Substitutions in a minibinder against a Sel1 repeat protein

The target is a Sel1 repeat family protein from Sphingomonadales, or possibly one domain of it.

Target sequence: MKHRRRAALAAALWLAPLPAAAKPACAPAQVERVTALIRDAAGDMHLILATIRGRMTTEQVRCWAATGDRRMMTELARRLEAGDGIARDPERAEDLYKIAATPKPGTLWIYVPGVGGQPGRVMPHTIGPGEPGLPEAAYRRALMHIEGRATRPSYRKGLKLLKQAADGGYPPARARYAAIMNGPST

Starting design, a 64-residue minibinder: DELKEFITETLVKLLEGEITADEAEKLVRDKINEYKENYPDDPEGEDAIYKLYLLLEVIEILKN

Folding the sequences together gives this model.
């Protein structure tokens, strides 16, 4: 029987949220002067999103990522990958992308042990509404493998992750995957 | 165009306090449904919906 190493376990422990009573307060985004930038962007959603994310310090992004916000996990991973306001750490970046891309179930199946000689059973336990994984995170992780920025790059793994992002409805991933499948072999 | 004006007006209203983040989210989700109903299986409609999902992400960031 072969057992696979799980790199994601370390990242999950690193970002596990504290109990609600101990949850750190995160600083709000600074919105002053942003209205003029939004008007200048003239409805360009990529520019608007980049502008808004750029107004958040790395400490704010880290704080919100620690609450489990998948969009902030993806932005923190981007900064770790690039060394942008934080020491470059592509291994941690990939772990965060992996977590952000992974669906969270709304129901866990837990084992309840038997009592008094009765056999145990598996029962559903609802922990909330389910959450889909973030396809952008899968896309960015895919690019790390395809473009050789991962610690141990794998083109096959990159293609699999890219297809996952494309299937999740992320248009840049759809375009990139289609170009690879219809373009020259490498 | 009409989508770009909607995006700009919604964000500016939110930033100036004219609407709440919950009100902005509802406006955007209603617009998404409008595109789904009026332009099913239309590539331009899918692109508009994608941009509106990005707008929901921006609204969520501004809420916090």
């Amino acid at each position: 029987m072969k057992h696979r190493r799980r790199a994601a376990l370390a990242a999950a422990l690193w970002l596990a949220p504290l109990p609600a009573a101990a949850k750190p307060a995160c600083a709000p985004a600074q919105v002053e002067r942003v209205t003029a930038l939004i008007r200048d962007a003239a409805g360009d959603m990529h520019l608007i999103l980049a502008t808004i994310r750029g107004r958040m310090t790395t400490e704010q992004v880290r704080c919100w990522a620690a609450t489990g916000d998948r969009r902030m996990m993806t932005e923190l991973a981007r900064r770790l990958e690039a060394g942008d306001g934080i020491a470059r750490d592509p291994e941690r970046a990939e772990d965060l992308y992996k977590i952000a891309a992974t669906p969270k179930p709304g129901t866990l199946w837990i084992y309840v042990p038997g009592v008094g000689g009765q056999p145990g059973r598996v029962m559903p336990h609802t922990i909330g509404p389910g959450e889909p994984g973030l396809p952008e995170a899968a896309y960015r992780r895919a690019l790390m493998h395809i473009e050789g920025r991962a610690t141990r790059p794998s083109y096959r793994k990159g293609l699999k992750l890219l297809k996952q992002a494309a299937d999740g409805g992320y248009p840049p991933a759809r375009a990139r995957y289609a170009a690879i499948m219809n373009g020259p072999s490498t | 165009d009409e989508l770009k004006e909607f995006i700009t007006e919604t964000l500016v209203k939110l930033l100036e306090g004219e609407i709440t983040a919950d009100e902005a989210e509802k406006l955007v989700r209603d617009k998404i449904n409008e595109y789904k109903e009026n332009y099913p299986d239309d590539p331009e409609g899918e692109d508009a919906i994608y941009k509106l999902y990005l707008l929901l992400e921006v609204i969520e960031i501004l809420k916090n």

All structures and binding effects described here are computed predictions rather than measurements.

The first step is Tyr50Val + Asn64Leu. The binder's Tyr50, in helix 3, rests on target His46, Tyr170, Pro171 and Pro172, and its terminal Asn64 touches target Trp64. With this pair, predicted binding comes out about equal to that of the starting design, which is kept. Val50 reaches only target Pro171, while Leu64 meets target Trp64, Asp69 and Met72 and makes a backbone hydrogen bond with Ala29. The binder also loses the hydrogen bond from its Thr8 and the salt bridge from its Glu16, so gains and losses may cancel.

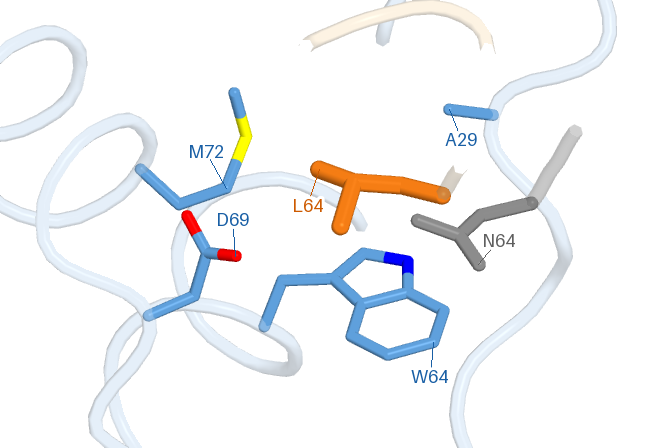
Asn64Leu beside target Ala29, Trp64, Asp69 and Met72, with the old side chain gray, the new one orange and target residues blue. The close-ups each come from a single predicted structure, whose polar contacts are dashed; the text goes by what most predictions agree on, which may be fewer bonds.

Next is Val12Ile + Glu16Asp, in helix 1. Val12 sits against target Thr35 and Arg39, and Glu16 forms a salt bridge with that arginine. With these in place, modelled binding is weaker than for the best design so far. Ile12 adds target Ile38, but Asp16 has no lasting contact. Aspartate is one methylene shorter than glutamate and probably falls short of the arginine, though the isoleucine could share the blame.

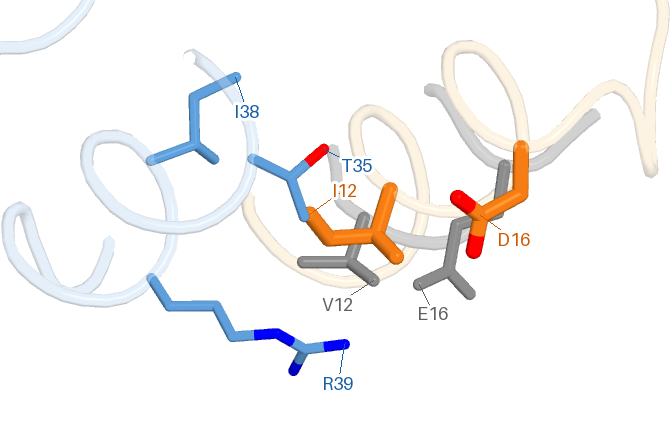
Val12Ile and Glu16Asp with target Thr35, Ile38 and Arg39.

Ile7Met + Glu57Asp changes helices 1 and 3. Ile7 lies on target Gly43 and Met45. Glu57 touches target Leu49 and Arg71 and pairs with Arg53, but is also near the like-charged Glu136. Under this variant, interaction with the target is expected to be strongly disfavoured. No reliable binding arrangement emerges, so there are no new contacts to read. Methionine is more flexible than isoleucine, and aspartate keeps the charge with less reach; either could matter.

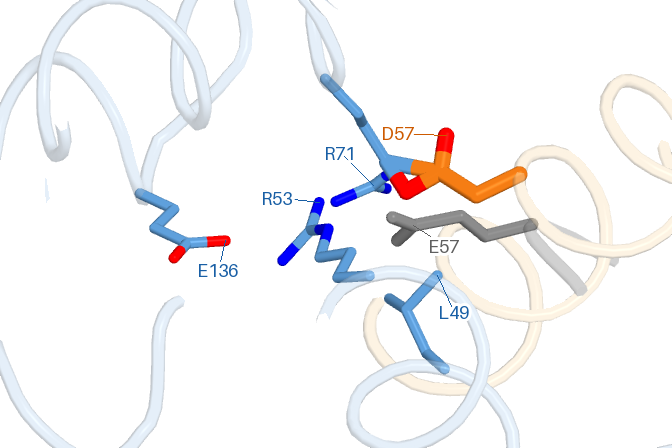
Glu57Asp with target Leu49, Arg53, Arg71 and Glu136.

Val12Gln + Tyr50Asp replaces the valine on target Thr35 and Arg39 and the tyrosine on the patch around target Tyr170. The pair appears highly detrimental to predicted binding, and the binder's placement becomes uncertain. Both substitutions put polar groups where nonpolar surface was packing, and a carboxylate against prolines would plausibly shed water for little return.

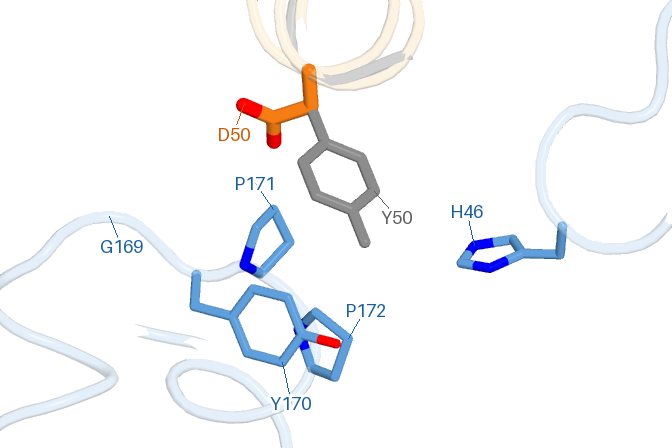
Tyr50Asp laid onto the earlier design's pose, with target His46, Gly169, Tyr170, Pro171 and Pro172.

Leu54Phe + Leu55Glu alters neighbouring helix 3 leucines that both lean on target Met45. With these substitutions, computed binding comes out far weaker than for the best design so far, with no dependable docked structure. A charge beside a methionine is a likely liability, and the phenyl ring may also be too bulky.

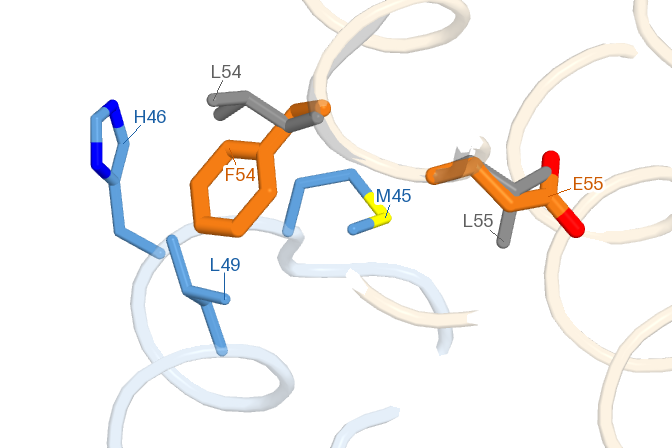
Leu54Phe and Leu55Glu overlaid on the earlier design's pose, near target Met45, His46 and Leu49.

Leu55Phe + Val58Tyr takes Leu55, on target Met45, together with Val58, on target Ile48 and Leu49. With both in place, binding is predicted to be much weaker. The model cannot settle on a position for the binder. Both new residues are largely hydrophobic, so I suspect size: aromatic rings may not fit where the helix lies close to the target.

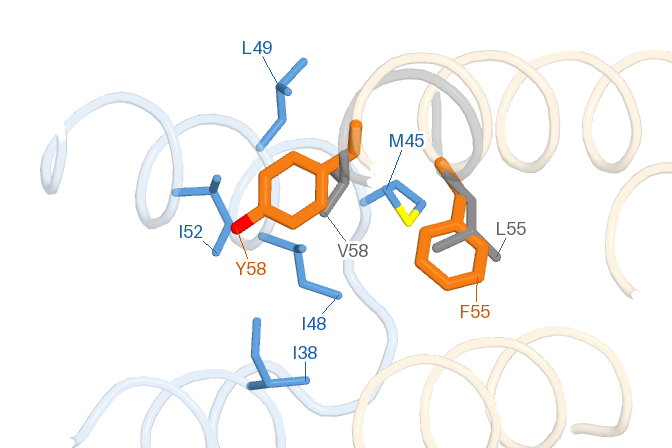
Val58Tyr and Leu55Phe on the earlier design's pose, with target Ile38, Met45, Ile48, Leu49 and Ile52.

Ile7Glu + Val58Trp changes the isoleucine over target Gly43 and Met45 and the valine against target Ile48 and Leu49. Under this variant, the modelled interaction is heavily disfavoured, and no trustworthy complex results. Crowding at 58 would fit both this and the tyrosine result, but placing a charge on the nonpolar surface at 7 could be enough by itself.

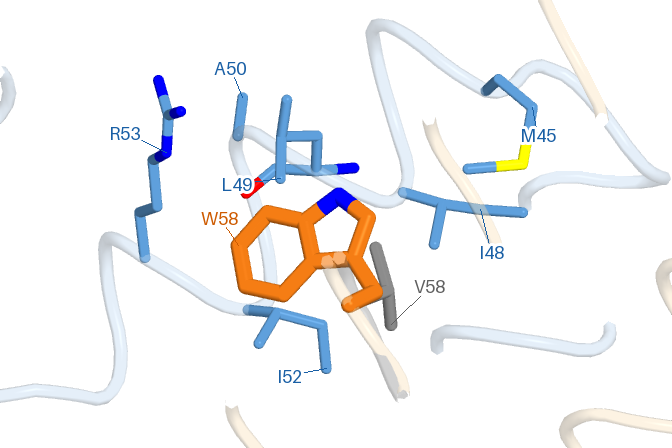
Val58Trp placed on the earlier design's pose, among target Met45, Ile48, Leu49, Ala50, Ile52 and Arg53.

In Thr8Ser + Tyr50Val, the threonine hydrogen-bonds to the backbone of target Gly43, and the tyrosine covers target His46 and Tyr170 through Pro172. The pair appears detrimental to computed binding and leaves the docking uncertain. Serine keeps the hydroxyl but lacks the methyl that may help position it. Tyr50Val was tolerated earlier, which casts suspicion on the serine, although Asn64Leu may have been compensating then.

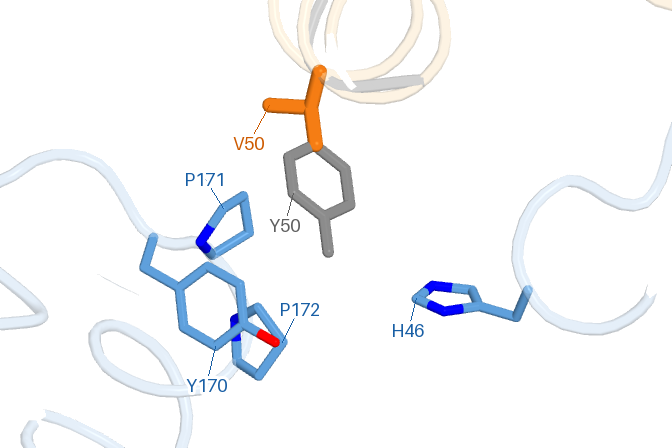
Tyr50Val laid onto the earlier design's pose, with target His46, Tyr170, Pro171 and Pro172.

Leu54Val + Glu57Asp shortens the leucine on target Met45 and the glutamate paired with target Arg53. With these, predicted binding comes out weaker than for the best design so far, without a reliable placement. Both side chains may lose reach. Asp57 has now appeared in two weaker variants, but never alone.

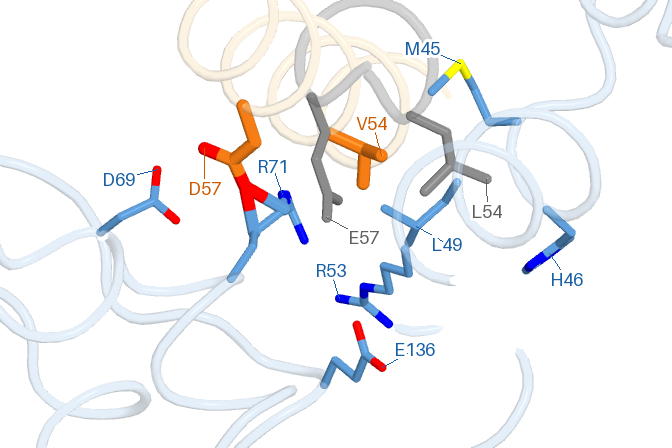
Glu57Asp and Leu54Val with target Met45, His46, Leu49, Arg53, Asp69, Arg71 and Glu136.

Thr8Tyr is a single substitution of the residue that hydrogen-bonds to the backbone of target Gly43. With it in place, binding is expected to be far weaker, and no convincing complex is found. Here the effect belongs to one position. A residue that reaches the target's backbone probably has little room, and tyrosine would bring a large ring while carrying the hydroxyl much farther out.

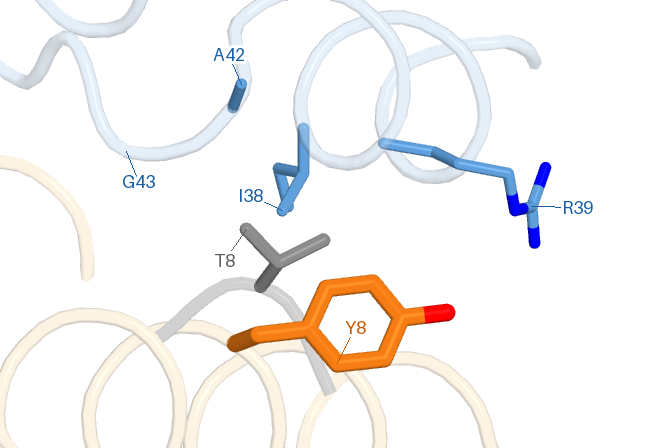
Thr8Tyr with target Ile38, Arg39, Ala42 and Gly43.

Leu15Gln + Leu55Asn replaces the helix 1 leucine on target Val31, Val34 and Thr35 and the helix 3 leucine on target Met45. Under this variant, the predicted interaction is strongly disfavoured, and the binder has no well-defined position. Amides need hydrogen-bond partners, and these mostly nonpolar surfaces probably offer too few to repay burial.

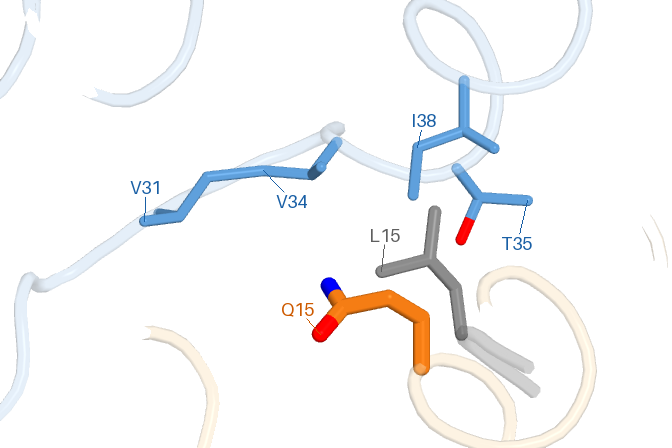
Leu15Gln with target Val31, Val34, Thr35 and Ile38.

Asp47Glu + Glu57His is in helix 3. Asp47 has no persistent target contact, while Glu57 lies by target Leu49, Arg53, Arg71 and Glu136. The pair appears beneficial to modelled binding and is carried forward as the best design so far. His57 packs against target Arg71 and Met72, and the binder's Ile61 picks up target Trp64, although its Tyr50 and Val58 give up some packing. Trading the Arg53 salt bridge for ring packing and relief from Glu136 repulsion may be worthwhile. Glu47 makes no steady contact here, but its contribution cannot be excluded.

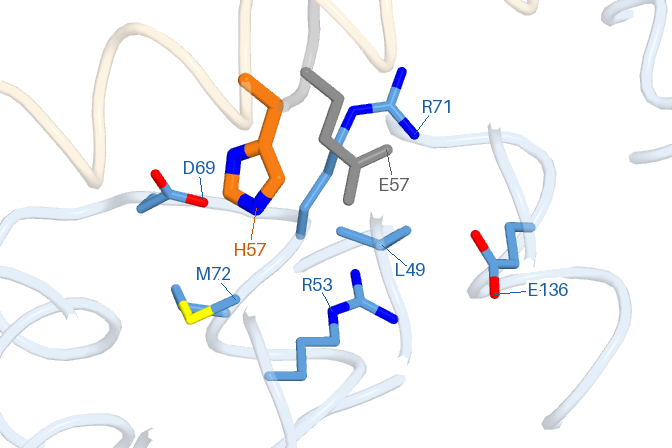
Glu57His with target Leu49, Arg53, Asp69, Arg71, Met72 and Glu136.

Leu27Ile + Leu54Thr comes next. Leu27, in helix 2, has no regular contact with the target, and Leu54 now touches target Met45 and Arg71. With these, computed binding comes out stronger than for the best design so far, and both are kept. Ile27 still makes no contact. Thr54 packs on target Met45 and Leu49 and hydrogen-bonds to Arg71, while the binder's Glu47 gains a salt bridge to target Arg174 and packing on Pro171. Threonine's methyl and hydroxyl plausibly suit this border between nonpolar and charged surface, though Ile27 could help through the binder's fold.

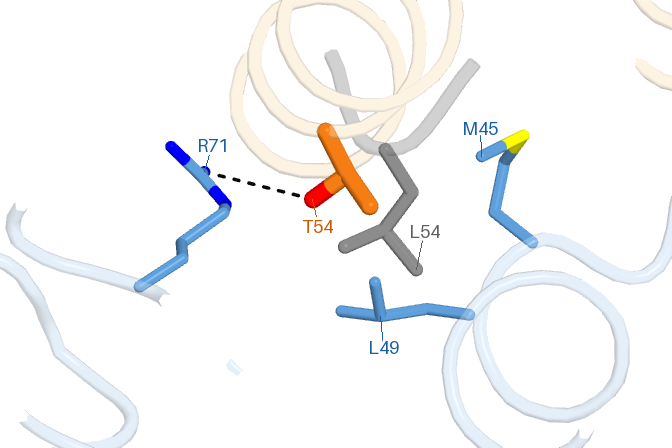
Leu54Thr with target Met45, Leu49 and Arg71.

Leu62Met changes a residue near the end of helix 3 that, in the current design, touches target Ile52. With it in place, predicted binding is stronger, and this becomes the best design so far. Met62 keeps target Ile52 and also reaches Val31, while the binder's Leu15, Glu47 and Val58 gain packing on target Ile38, Arg174 and Leu49, respectively. The longer, unbranched side chain probably spans this hydrophobic patch more comfortably.

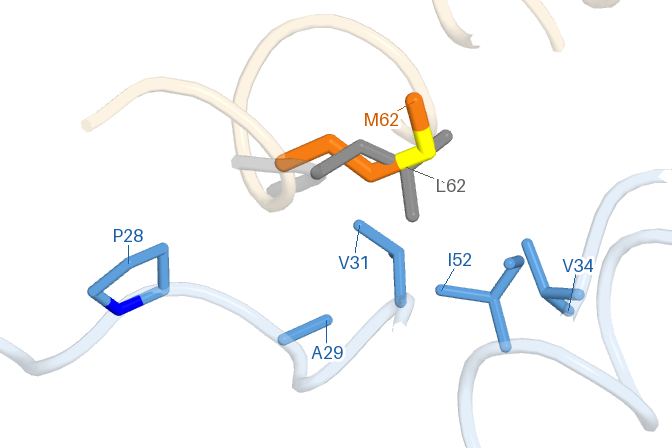
Leu62Met with target Pro28, Ala29, Val31, Val34 and Ile52.

In Leu11Phe + Pro43Ile, the helix 1 leucine sits on target Ile38 and Ile48, and the backbone of the helix 3 proline hydrogen-bonds to target Arg174. Under this variant, interaction is predicted to be strongly disfavoured. Phe11 adds target Ile52, and Ile43 packs on Arg174 without the hydrogen bond. The binder's Val58, Glu60 and Ile61 lose target Leu49, Trp64 and Ile52, respectively. The ring may wedge helix 3 away, or losing proline may alter that helix's start, but the contacts only partly explain so large a drop.

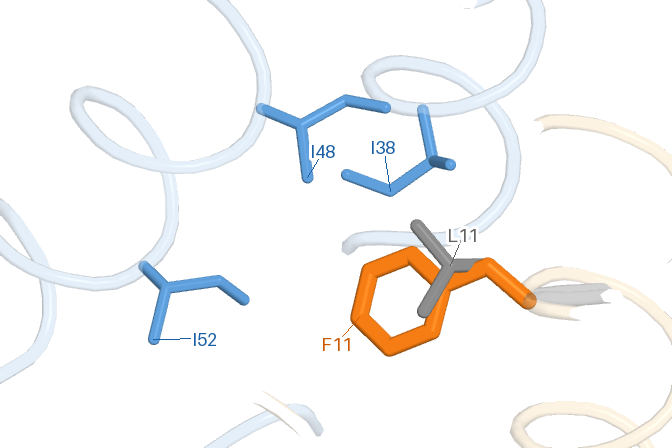
Leu11Phe with target Ile38, Ile48 and Ile52.

Val12Ala + Leu55Met changes the valine on target Thr35 and Arg39 and the leucine on target Met45. The pair appears detrimental to computed binding. Met55 still touches target Met45, but Ala12 loses steady contact, and the binder's Leu11 and Leu15 slip off target Ile48 and Val34. Alanine probably leaves helix 1 underpacked, which a new salt bridge from the binder's Glu44 to target Arg174 does not seem to offset.

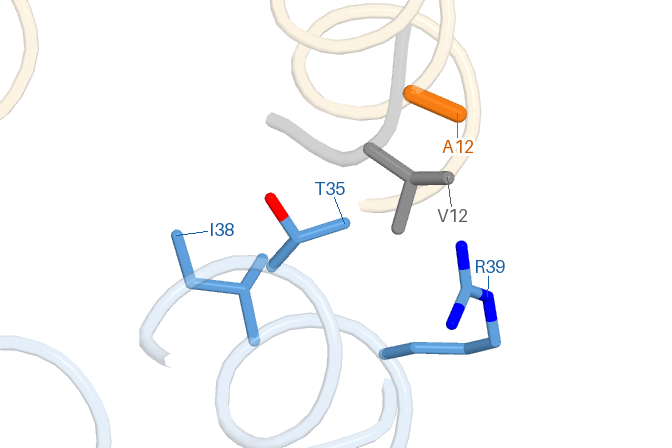
Val12Ala with target Thr35, Ile38 and Arg39.

Tyr53Asp + Thr54Trp replaces a tyrosine that only grazes target Arg71 and the threonine on target Met45 and Leu49. With these, modelled binding comes out weaker than for the best design so far. Asp53 forms a salt bridge with target Arg71, and Trp54 leaves Met45 to lie against target Leu49, Arg53, Arg71 and Glu136. Meanwhile the binder's Pro43 and Glu47 both lose target Arg174. The bulky indole may shift helix 3, giving up more at its start than it gains locally.

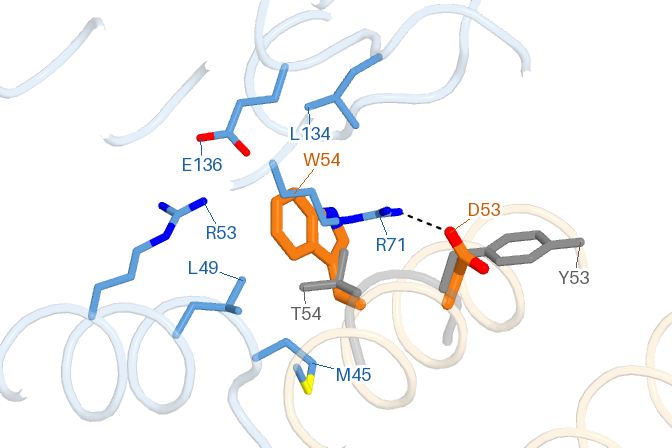
Thr54Trp and Tyr53Asp with target Met45, Leu49, Arg53, Arg71, Leu134 and Glu136.

The best design overall carries Leu27Ile + Asp47Glu + Leu54Thr + Glu57His + Leu62Met. Its predicted binding is far stronger than the starting design's, and its interface is modelled with confidence.

Final sequence: DELKEFITETLVKLLEGEITADEAEKIVRDKINEYKENYPDDPEGEEAIYKLYTLLHVIEIMKN

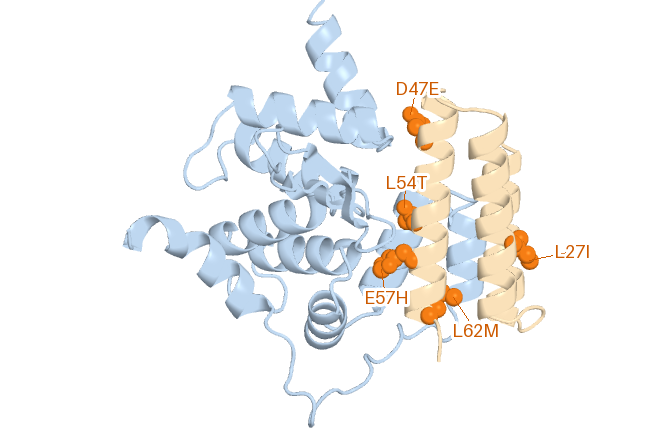
The whole final complex, with the target pale blue, the binder pale orange and side chains that differ from the start as orange spheres.

The predictions favour a binder whose helices 1 and 3 cover the target's Val31, Val34, Ile38, Met45, Ile48, Leu49 and Ile52 with aliphatic side chains of moderate size. On the binder, that means Ile7, Leu11, Val12, Leu15, Leu55, Val58 and Ile61, with methionine preferred over leucine at 62.

Around this patch, they favour binder Thr8 at the backbone of target Gly43, Glu16 reaching Arg39, Pro43 and Glu47 engaging Arg174, and Tyr50 by Tyr170. Near target Arg71, the preferred combination is a compact threonine at 54, whose hydrogen bond appears in only some models, and histidine rather than an acid at 57.

The predictions argue against aromatic bulk at binder positions 8, 11, 54, 55 and 58, charges or amides at 7, 12, 15 and 55, and shortening Val12 or Glu16. Most of these warnings come from paired substitutions, so they are less certain than the single-substitution results for Thr8Tyr and Leu62Met.